Binder design review: thiamine-binding protein domain-containing protein from Glomeromycetes

The site on this thiamine-binding protein domain-containing protein from Glomeromycetes poses a problem of mixed chemistry. A helix carries aliphatic side chains among charged ones, beside a short strand and loops with accessible backbone. A binder has to cover the hydrophobic surface while finding partners for the polar groups it takes out of water.

Target sequence: MSGTTQNCHVLADFSIIPMGAGTNTTKYIVECQKVLLDSGLNFNLHANGTNLEGNYDQVMCAVRKCIDKMHEMGAPRCDTNIRLNTRTDKSVTMQDSIRVVTDKIAAETNANV

Starting design, a 65-residue minibinder: SMQQEEEQSVAKAVRRARAEGMSEEDIARLAQFIREAFQRYSHRPARILRQIAELIYQSALEDVQ

Predicted starting complex, target first:
């Protein structure tokens, strides 16, 4: 009946700044990385934030859990930036991209036999 | 192996922590946190575990400064 982004493939880039939280903000980042590890989603920490990938619901749920964790740890306010890349016109997944790289590695390994 | 990745990450963090003057007690705790992360999340890619080990090291350094 209607289109939705709810289950489309999403690549997110997000950052959360805990405010009013004291001096060691890196401990907040560590705990958020554990939330992402528990989510089972593919992610990568980079200099300006975290890439996170999955379907829409999984991605947004994981970001919400990270914000919840920071509040649980004592941050009364969080400033969150999220950039989403969504697409509905193609079904290529990270698995397809990984398969291409894996096939290339296997070809190179076989050439060395 | 994941065990080799764990030992490499622990060794790196320990070397840097000692160079920064962290006490041996704090270094032991740092190493334990990194090992626990590798053991708990051994099913995740090694590159992600190396990144969290780096964050654990940085957090430990901030706690003692």
């Amino acid at each position: 009946m209607s289109g939705t982004t709810q289950n489309c493939h999403v690549l997110a880039d997000f950052s959360i700044i805990p405010m009013g939280a004291g001096t060691n903000t890196t401990k907040y980042i560590v705990e958020c990385q554990k939330v992402l590890l528990d989510s089972g989603l593919n992610f990568n920490l980079h200099a300006n934030g975290t890439n996170l990938e999955g379907n829409y619901d999984q991605v947004m749920c994981a970001v919400r859990k990270c914000i919840d964790k920071m509040h649980e740890m004592g941050a009364p306010r969080c400033d969150t930036n999220i950039r989403l890349n969504t697409r509905t016109d193609k079904s290529v997944t990270m698995q397809d991209s990984i398969r291409v790289v894996t096939d290339k590695i296997a070809a190179e390994t076989n050439a060395n036999v | 192996s994941m065990q080799q990745e764990e030992e490499q990450s622990v060794a790196k963090a320990v070397r840097r922590a000692r160079a920064e003057g962290m006490s041996e007690e704090d270094i032991a705790r740092l190493a334990q946190f990194i090992r626990e992360a590798f053991q708990r999340y051994s099913h995740r890619p090694a590159r992600i575990l190396r990144q969290i080990a780096e964050l654990i090291y940085q957090s430990a350094l901030e706690d003692v400064q």

All structures and outcomes here come from prediction, and none has been measured.

At the start, the binder's third helix lies along the target helix (T25 to D38) and strand (F43 to L45). Binder residues R40, Y41 and R44 gather around the C-terminal end of that target helix. Each mutant is compared with the working design, meaning the best one so far.

1. Y41W is computed to be favorable. In the binder loop, tyrosine lies against target K34, L37 and D38 and hydrogen-bonds to D38. Tryptophan does the same, while binder I56 loses contact with target V30. Since the partners at position 41 are unchanged, the gain may come from the larger ring covering them more fully. W41 enters the working design.

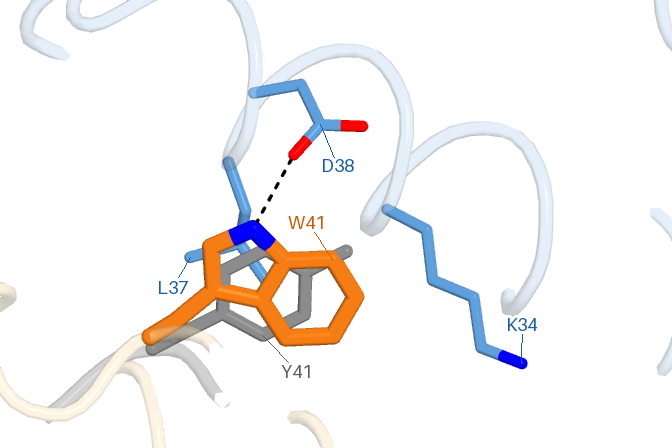
Y41W beside target K34, L37 and D38, with the old side chain in gray, the new one in orange and target residues in blue. In every panel, a dashed line is a polar contact in that particular model; the text counts only contacts that most of the models share.

2. For I52V, the computed effect is neutral. On binder helix 3, the shorter side chain rests on target L37 instead of Q33. Binder L49 and L55 pick up packing along the target helix, while binder E62 stops packing against target N24. The neighbors seem to compensate for the missing carbon, and the working design keeps I52.

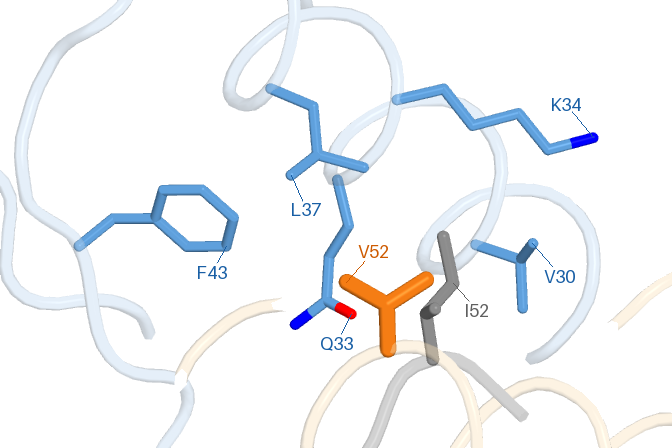
I52V among target V30, Q33, K34, L37 and F43.

3. R44Y is computed to be strongly unfavorable. From the binder loop, arginine leans on target L37 and G40 and hydrogen-bonds to the backbone of target L37 and L41. Tyrosine preserves the packing but exchanges the L41 bond for one to G40, and binder Q51 loses its packing with target L45. A neutral hydroxyl is probably a poor substitute for a positive guanidinium near the exposed carbonyls of a helix end. R44 stays.

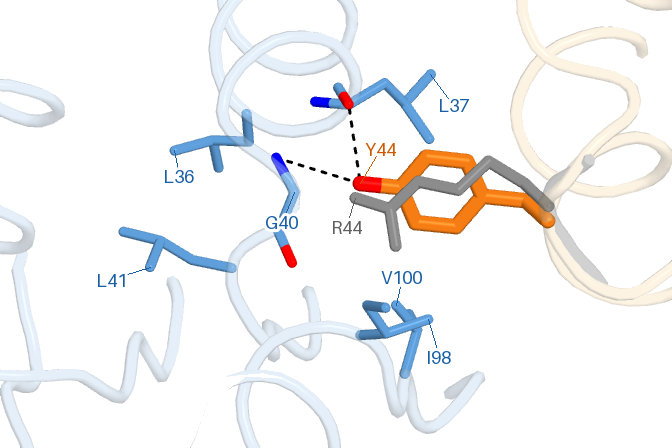
R44Y near target L36, L37, G40 and L41, with the old binder superimposed on the new pose.

4. With W41R, the computed result is highly unfavorable. Tryptophan spreads over target K34, L37 and D38, whereas the mutant cannot be placed reliably on the target. Arginine could in principle pair with D38, but it lacks the broad ring and brings positive charge near K34. Either could explain the result, and W41 is retained.

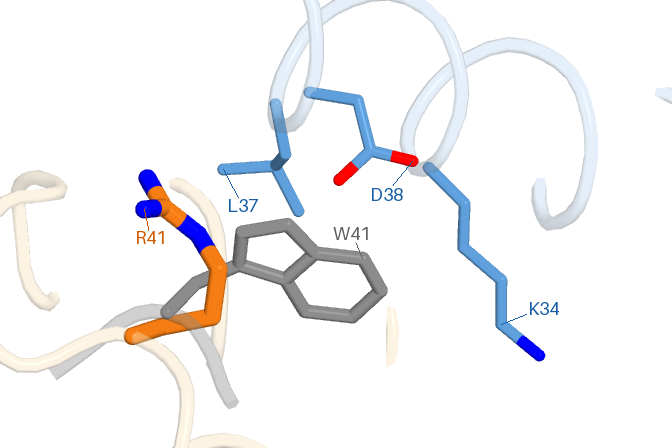
W41R overlaid on the earlier design's pose, with target K34, L37 and D38.

5. R44I is computed to be very unfavorable and is set aside. No dependable binding arrangement emerges, so the explanation rests on what arginine does. Isoleucine is hydrophobic enough to sit against target L37, but its side chain cannot donate hydrogen bonds to the backbone of target L37 and L41. Packing alone appears insufficient here.

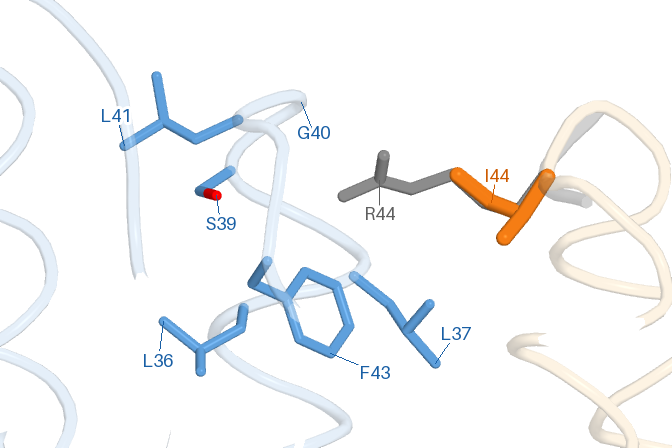
R44I with target L36, L37, S39, G40, L41 and F43.

6. The computed effect of S59H is strongly unfavorable. Serine, on binder helix 3, sits against target T26 while its backbone hydrogen-bonds to target N24. Histidine reaches both T26 and K27 on the target, but the N24 bond disappears. The ring may be too bulky for the close approach of the two chains, and S59 remains.

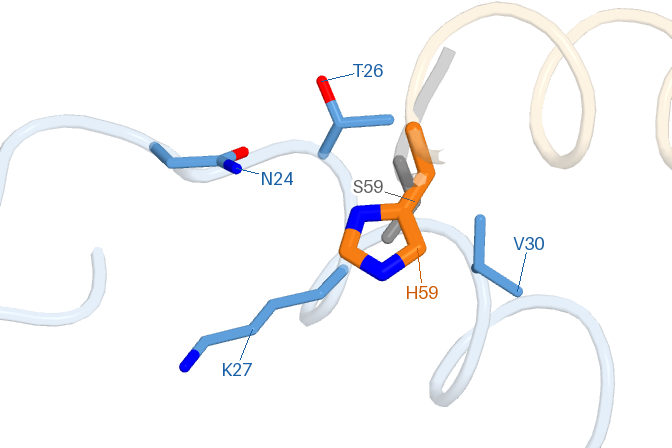
S59H beside target N24, T26, K27 and V30.

7. D63A is computed to be favorable. Near the end of binder helix 3, aspartate hydrogen-bonds to target N24 and forms a salt bridge with target K27, whereas alanine only grazes N24. Binder Q51 also loses packing with target L45. However, binder E62 gains hydrogen bonds to the backbone of target T25 and T26, and from its own backbone to N24. Removing the aspartate plausibly lets its neighbor settle into a better position. A63 is carried forward.

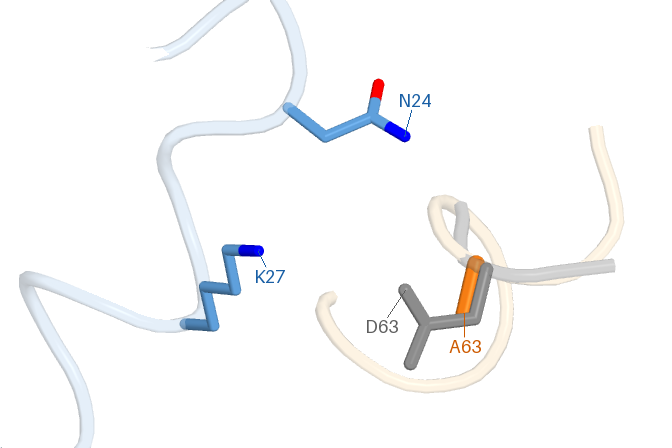
D63A next to target N24 and K27.

8. Together, R47S/I52E are computed to be highly unfavorable, and neither is kept. On helix 3 of the working design, R47 hydrogen-bonds to target N44 and I52 nestles against target Q33 and L37. The mutant yields no trustworthy complex. Burying a carboxylate beside a leucine would be costly, but this pair cannot separate that cost from the loss of arginine.

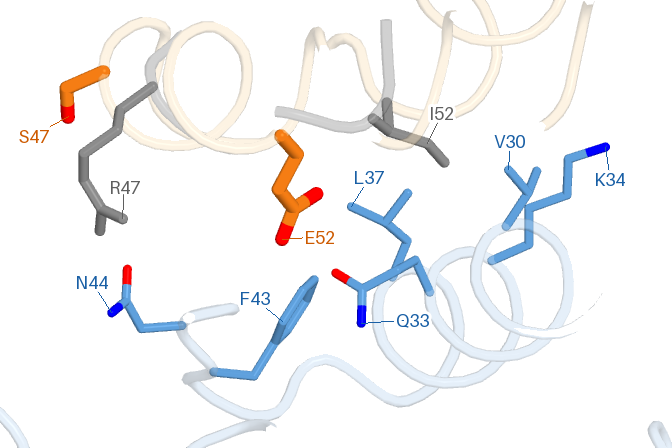
R47S/I52E overlaid on the earlier design's pose, near target Q33, L37, F43 and N44.

9. R44M comes out of the computation as strongly unfavorable. Arginine now bonds to the backbone of target L36, L37 and L41, and with methionine the binder's placement becomes uncertain. Methionine offers length and flexibility without charge or a hydrogen-bond donor. Taken with the tyrosine and isoleucine mutants, this points to the guanidinium as the important feature, and R44 stays.

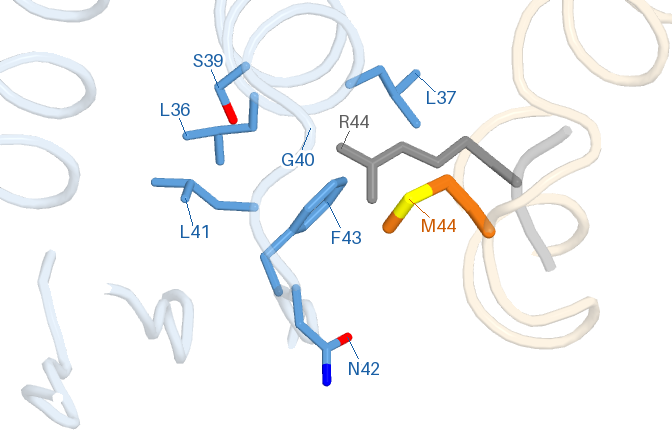
R44M among target L36, L37, G40, L41 and their neighbors.

10. W41Y/S59A is computed to be very unfavorable. Tyrosine keeps the hydrogen bond to target D38 and the packing with target L37 and D38, but no longer covers K34. Alanine touches target T26 as serine does. The first change reverses mutant 1 and probably contributes, although the cost of losing the serine hydroxyl is not isolated. The working design is unchanged.

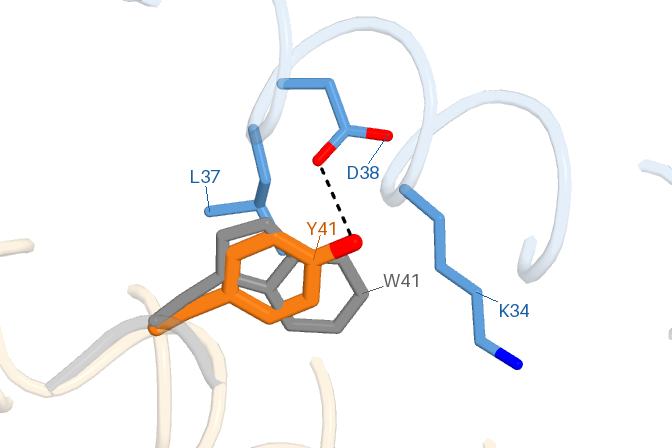
W41Y against target K34, L37 and D38.

11. For E62A, the computed outcome is strongly unfavorable. This helix 3 glutamate packs against target N24 and T26, and its hydrogen bonds reach the backbone of target T25 and T26 and the T26 side chain. Alanine retains only a faint contact with N24. A carboxylate suits the free backbone NH groups at the start of a helix, so the change likely removes a cap from the target helix. E62 is retained.

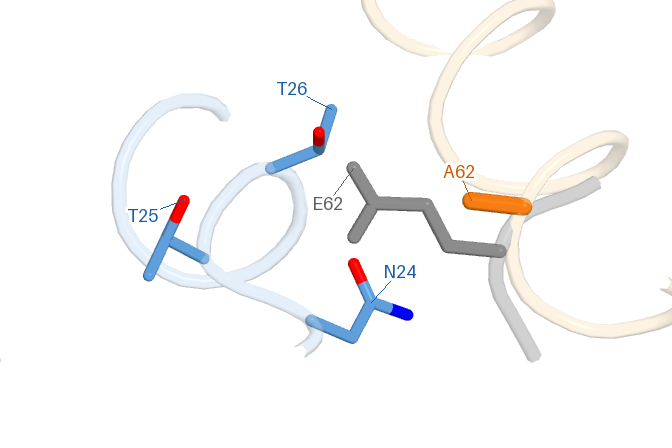
E62A beside target N24, T25 and T26.

12. R44V/I52M is computed to be highly unfavorable and is dropped. The prediction settles on no clear complex. Valine cannot reproduce arginine's bonds to the backbone of target L36, L37 and L41, and methionine alters the shape presented to target Q33 and L37. The single changes at binder position 44 suggest that losing arginine could suffice, leaving the effect of I52M unknown.

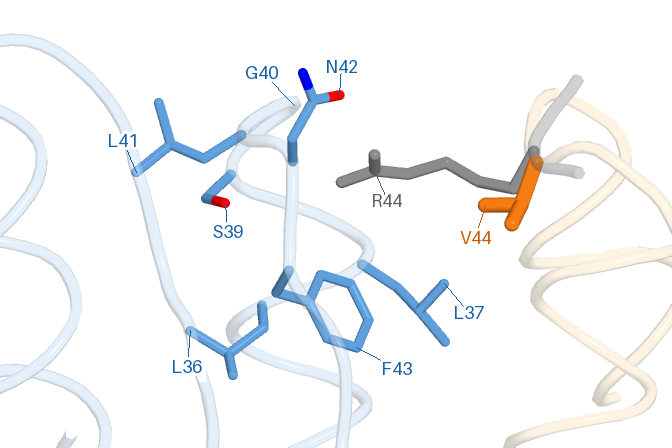
R44V overlaid on the earlier design's pose, with target L36, L37, G40 and L41.

13. E62F gives a strongly unfavorable computed result. Glutamate's hydrogen-bond network spans target N24 to T26, while the mutant has no reliably modelled position. Phenylalanine supplies ample surface but cannot replace a carboxylate as an acceptor. Alongside E62A, this suggests that the position depends on polar chemistry more than size. E62 stays.

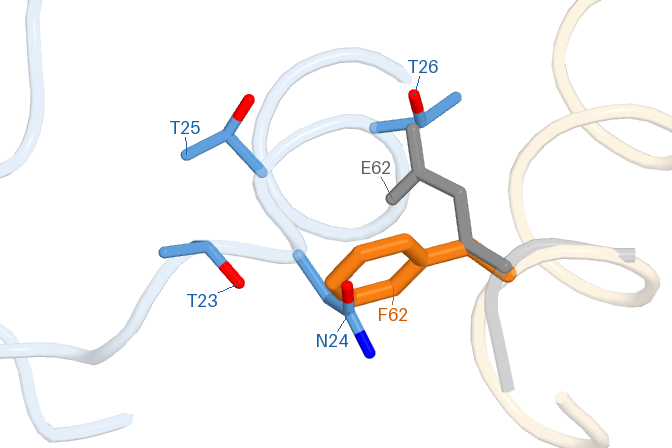
E62F overlaid on the earlier design's pose, near target T23, N24, T25 and T26.

14. Q58R is computed to make little difference. Glutamine and arginine both merely brush target T26 from binder helix 3, and a new bond from binder R44 to the backbone of target G40 brings no evident benefit. Position 58 appears peripheral enough to tolerate either long polar side chain. The working design keeps Q58.

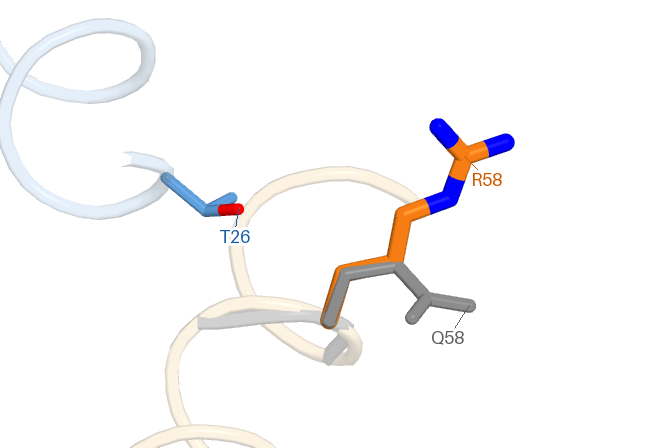
Q58R next to target T26.

15. The pair F33E/A37L is computed to be favorable. Neither original residue, both on binder helix 2, has a lasting contact with the target. The new E33 forms salt bridges with target K27 and K34, despite lying near the like charge of target E31, and binder L37 lightly touches target L37. Elsewhere, binder L49 gains packing with target L37 and binder R44 bonds to the target G40 backbone, while binder L55 and E62 give up some contacts. The salt bridges are a plausible source of the gain, but neither change is tested alone. Both join the working design.

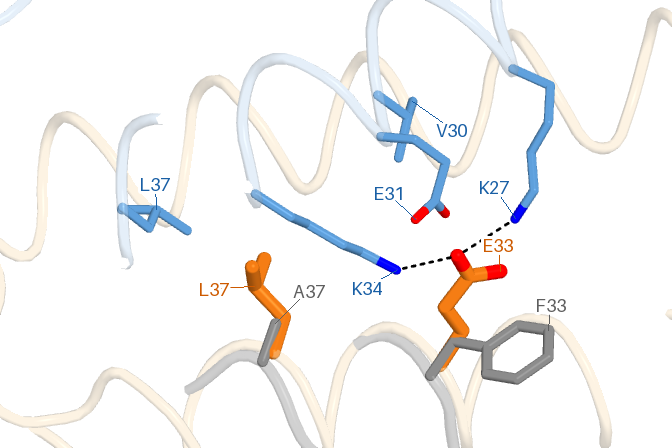
F33E/A37L facing target K27, V30, E31, K34 and L37.

16. R47P is computed to be neutral, so R47 remains. Proline gives up the hydrogen bond to target N44 and makes no persistent contact of its own. That bond therefore seems dispensable, and proline is probably tolerated because it falls near the start of binder helix 3. By inference, I52E is the likelier source of trouble in mutant 8.

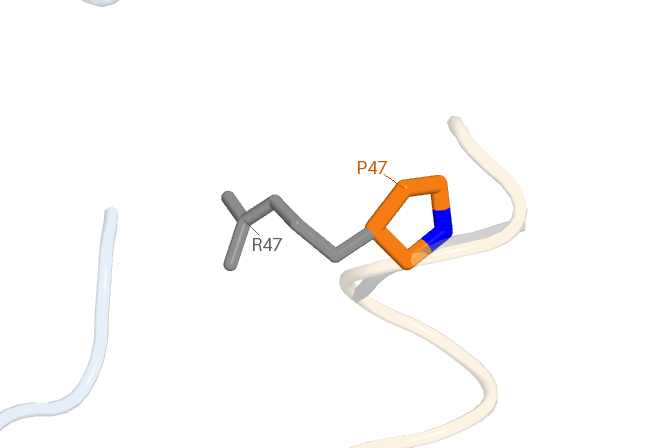
R47P with the old binder superimposed on the new pose and no target residue near enough to be drawn.

17. I48D/S59Q is computed to be unfavorable. On binder helix 3, aspartate still meets target F43, but places a charge where isoleucine offers a hydrophobic surface. Glutamine keeps the contact with target T26 and extends to target K27, which loses its salt bridge with binder E33. Either the mismatch at F43 or crowding at K27 could be responsible, and neither change is kept.

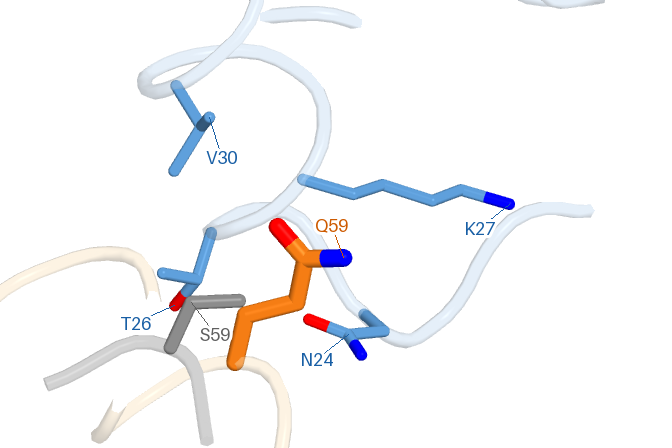
S59Q beside target N24, T26, K27 and V30.

The best design overall is mutant 15, which carries F33E/A37L/Y41W/D63A relative to the start. It is computed to be far more favorable than the starting design, and its interface is predicted with confidence.

Final sequence: SMQQEEEQSVAKAVRRARAEGMSEEDIARLAQEIRELFQRWSHRPARILRQIAELIYQSALEAVQ

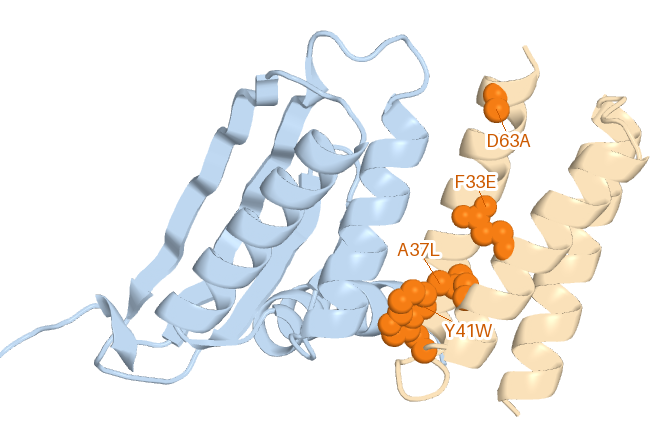
The whole final complex, with the target in pale blue, the binder in pale orange and side chains that differ from the start as orange spheres.

The predictions favor a binder that holds both ends of the target helix with complementary polar groups. Binder R44 meets the backbone around target L36, G40 and L41, and binder E62 meets target T26 at the other end. Every replacement tried at either position is computed to be strongly unfavorable. Between them, tryptophan is the preferred residue at binder position 41, covering target K34, L37 and D38. Binder I48, L49, I52, L55 and I56 supply an aliphatic face for target V30, L37, F43 and L45, with valine tolerated at 52.

The predictions also favor serine at binder position 59, alanine over aspartate at 63, and E33 together with L37 on helix 2, while positions 47 and 58 show room for variation. They argue against arginine at 41 and bulk at 59 and, less certainly because the evidence comes from paired changes, against acidic side chains at 48 and 52.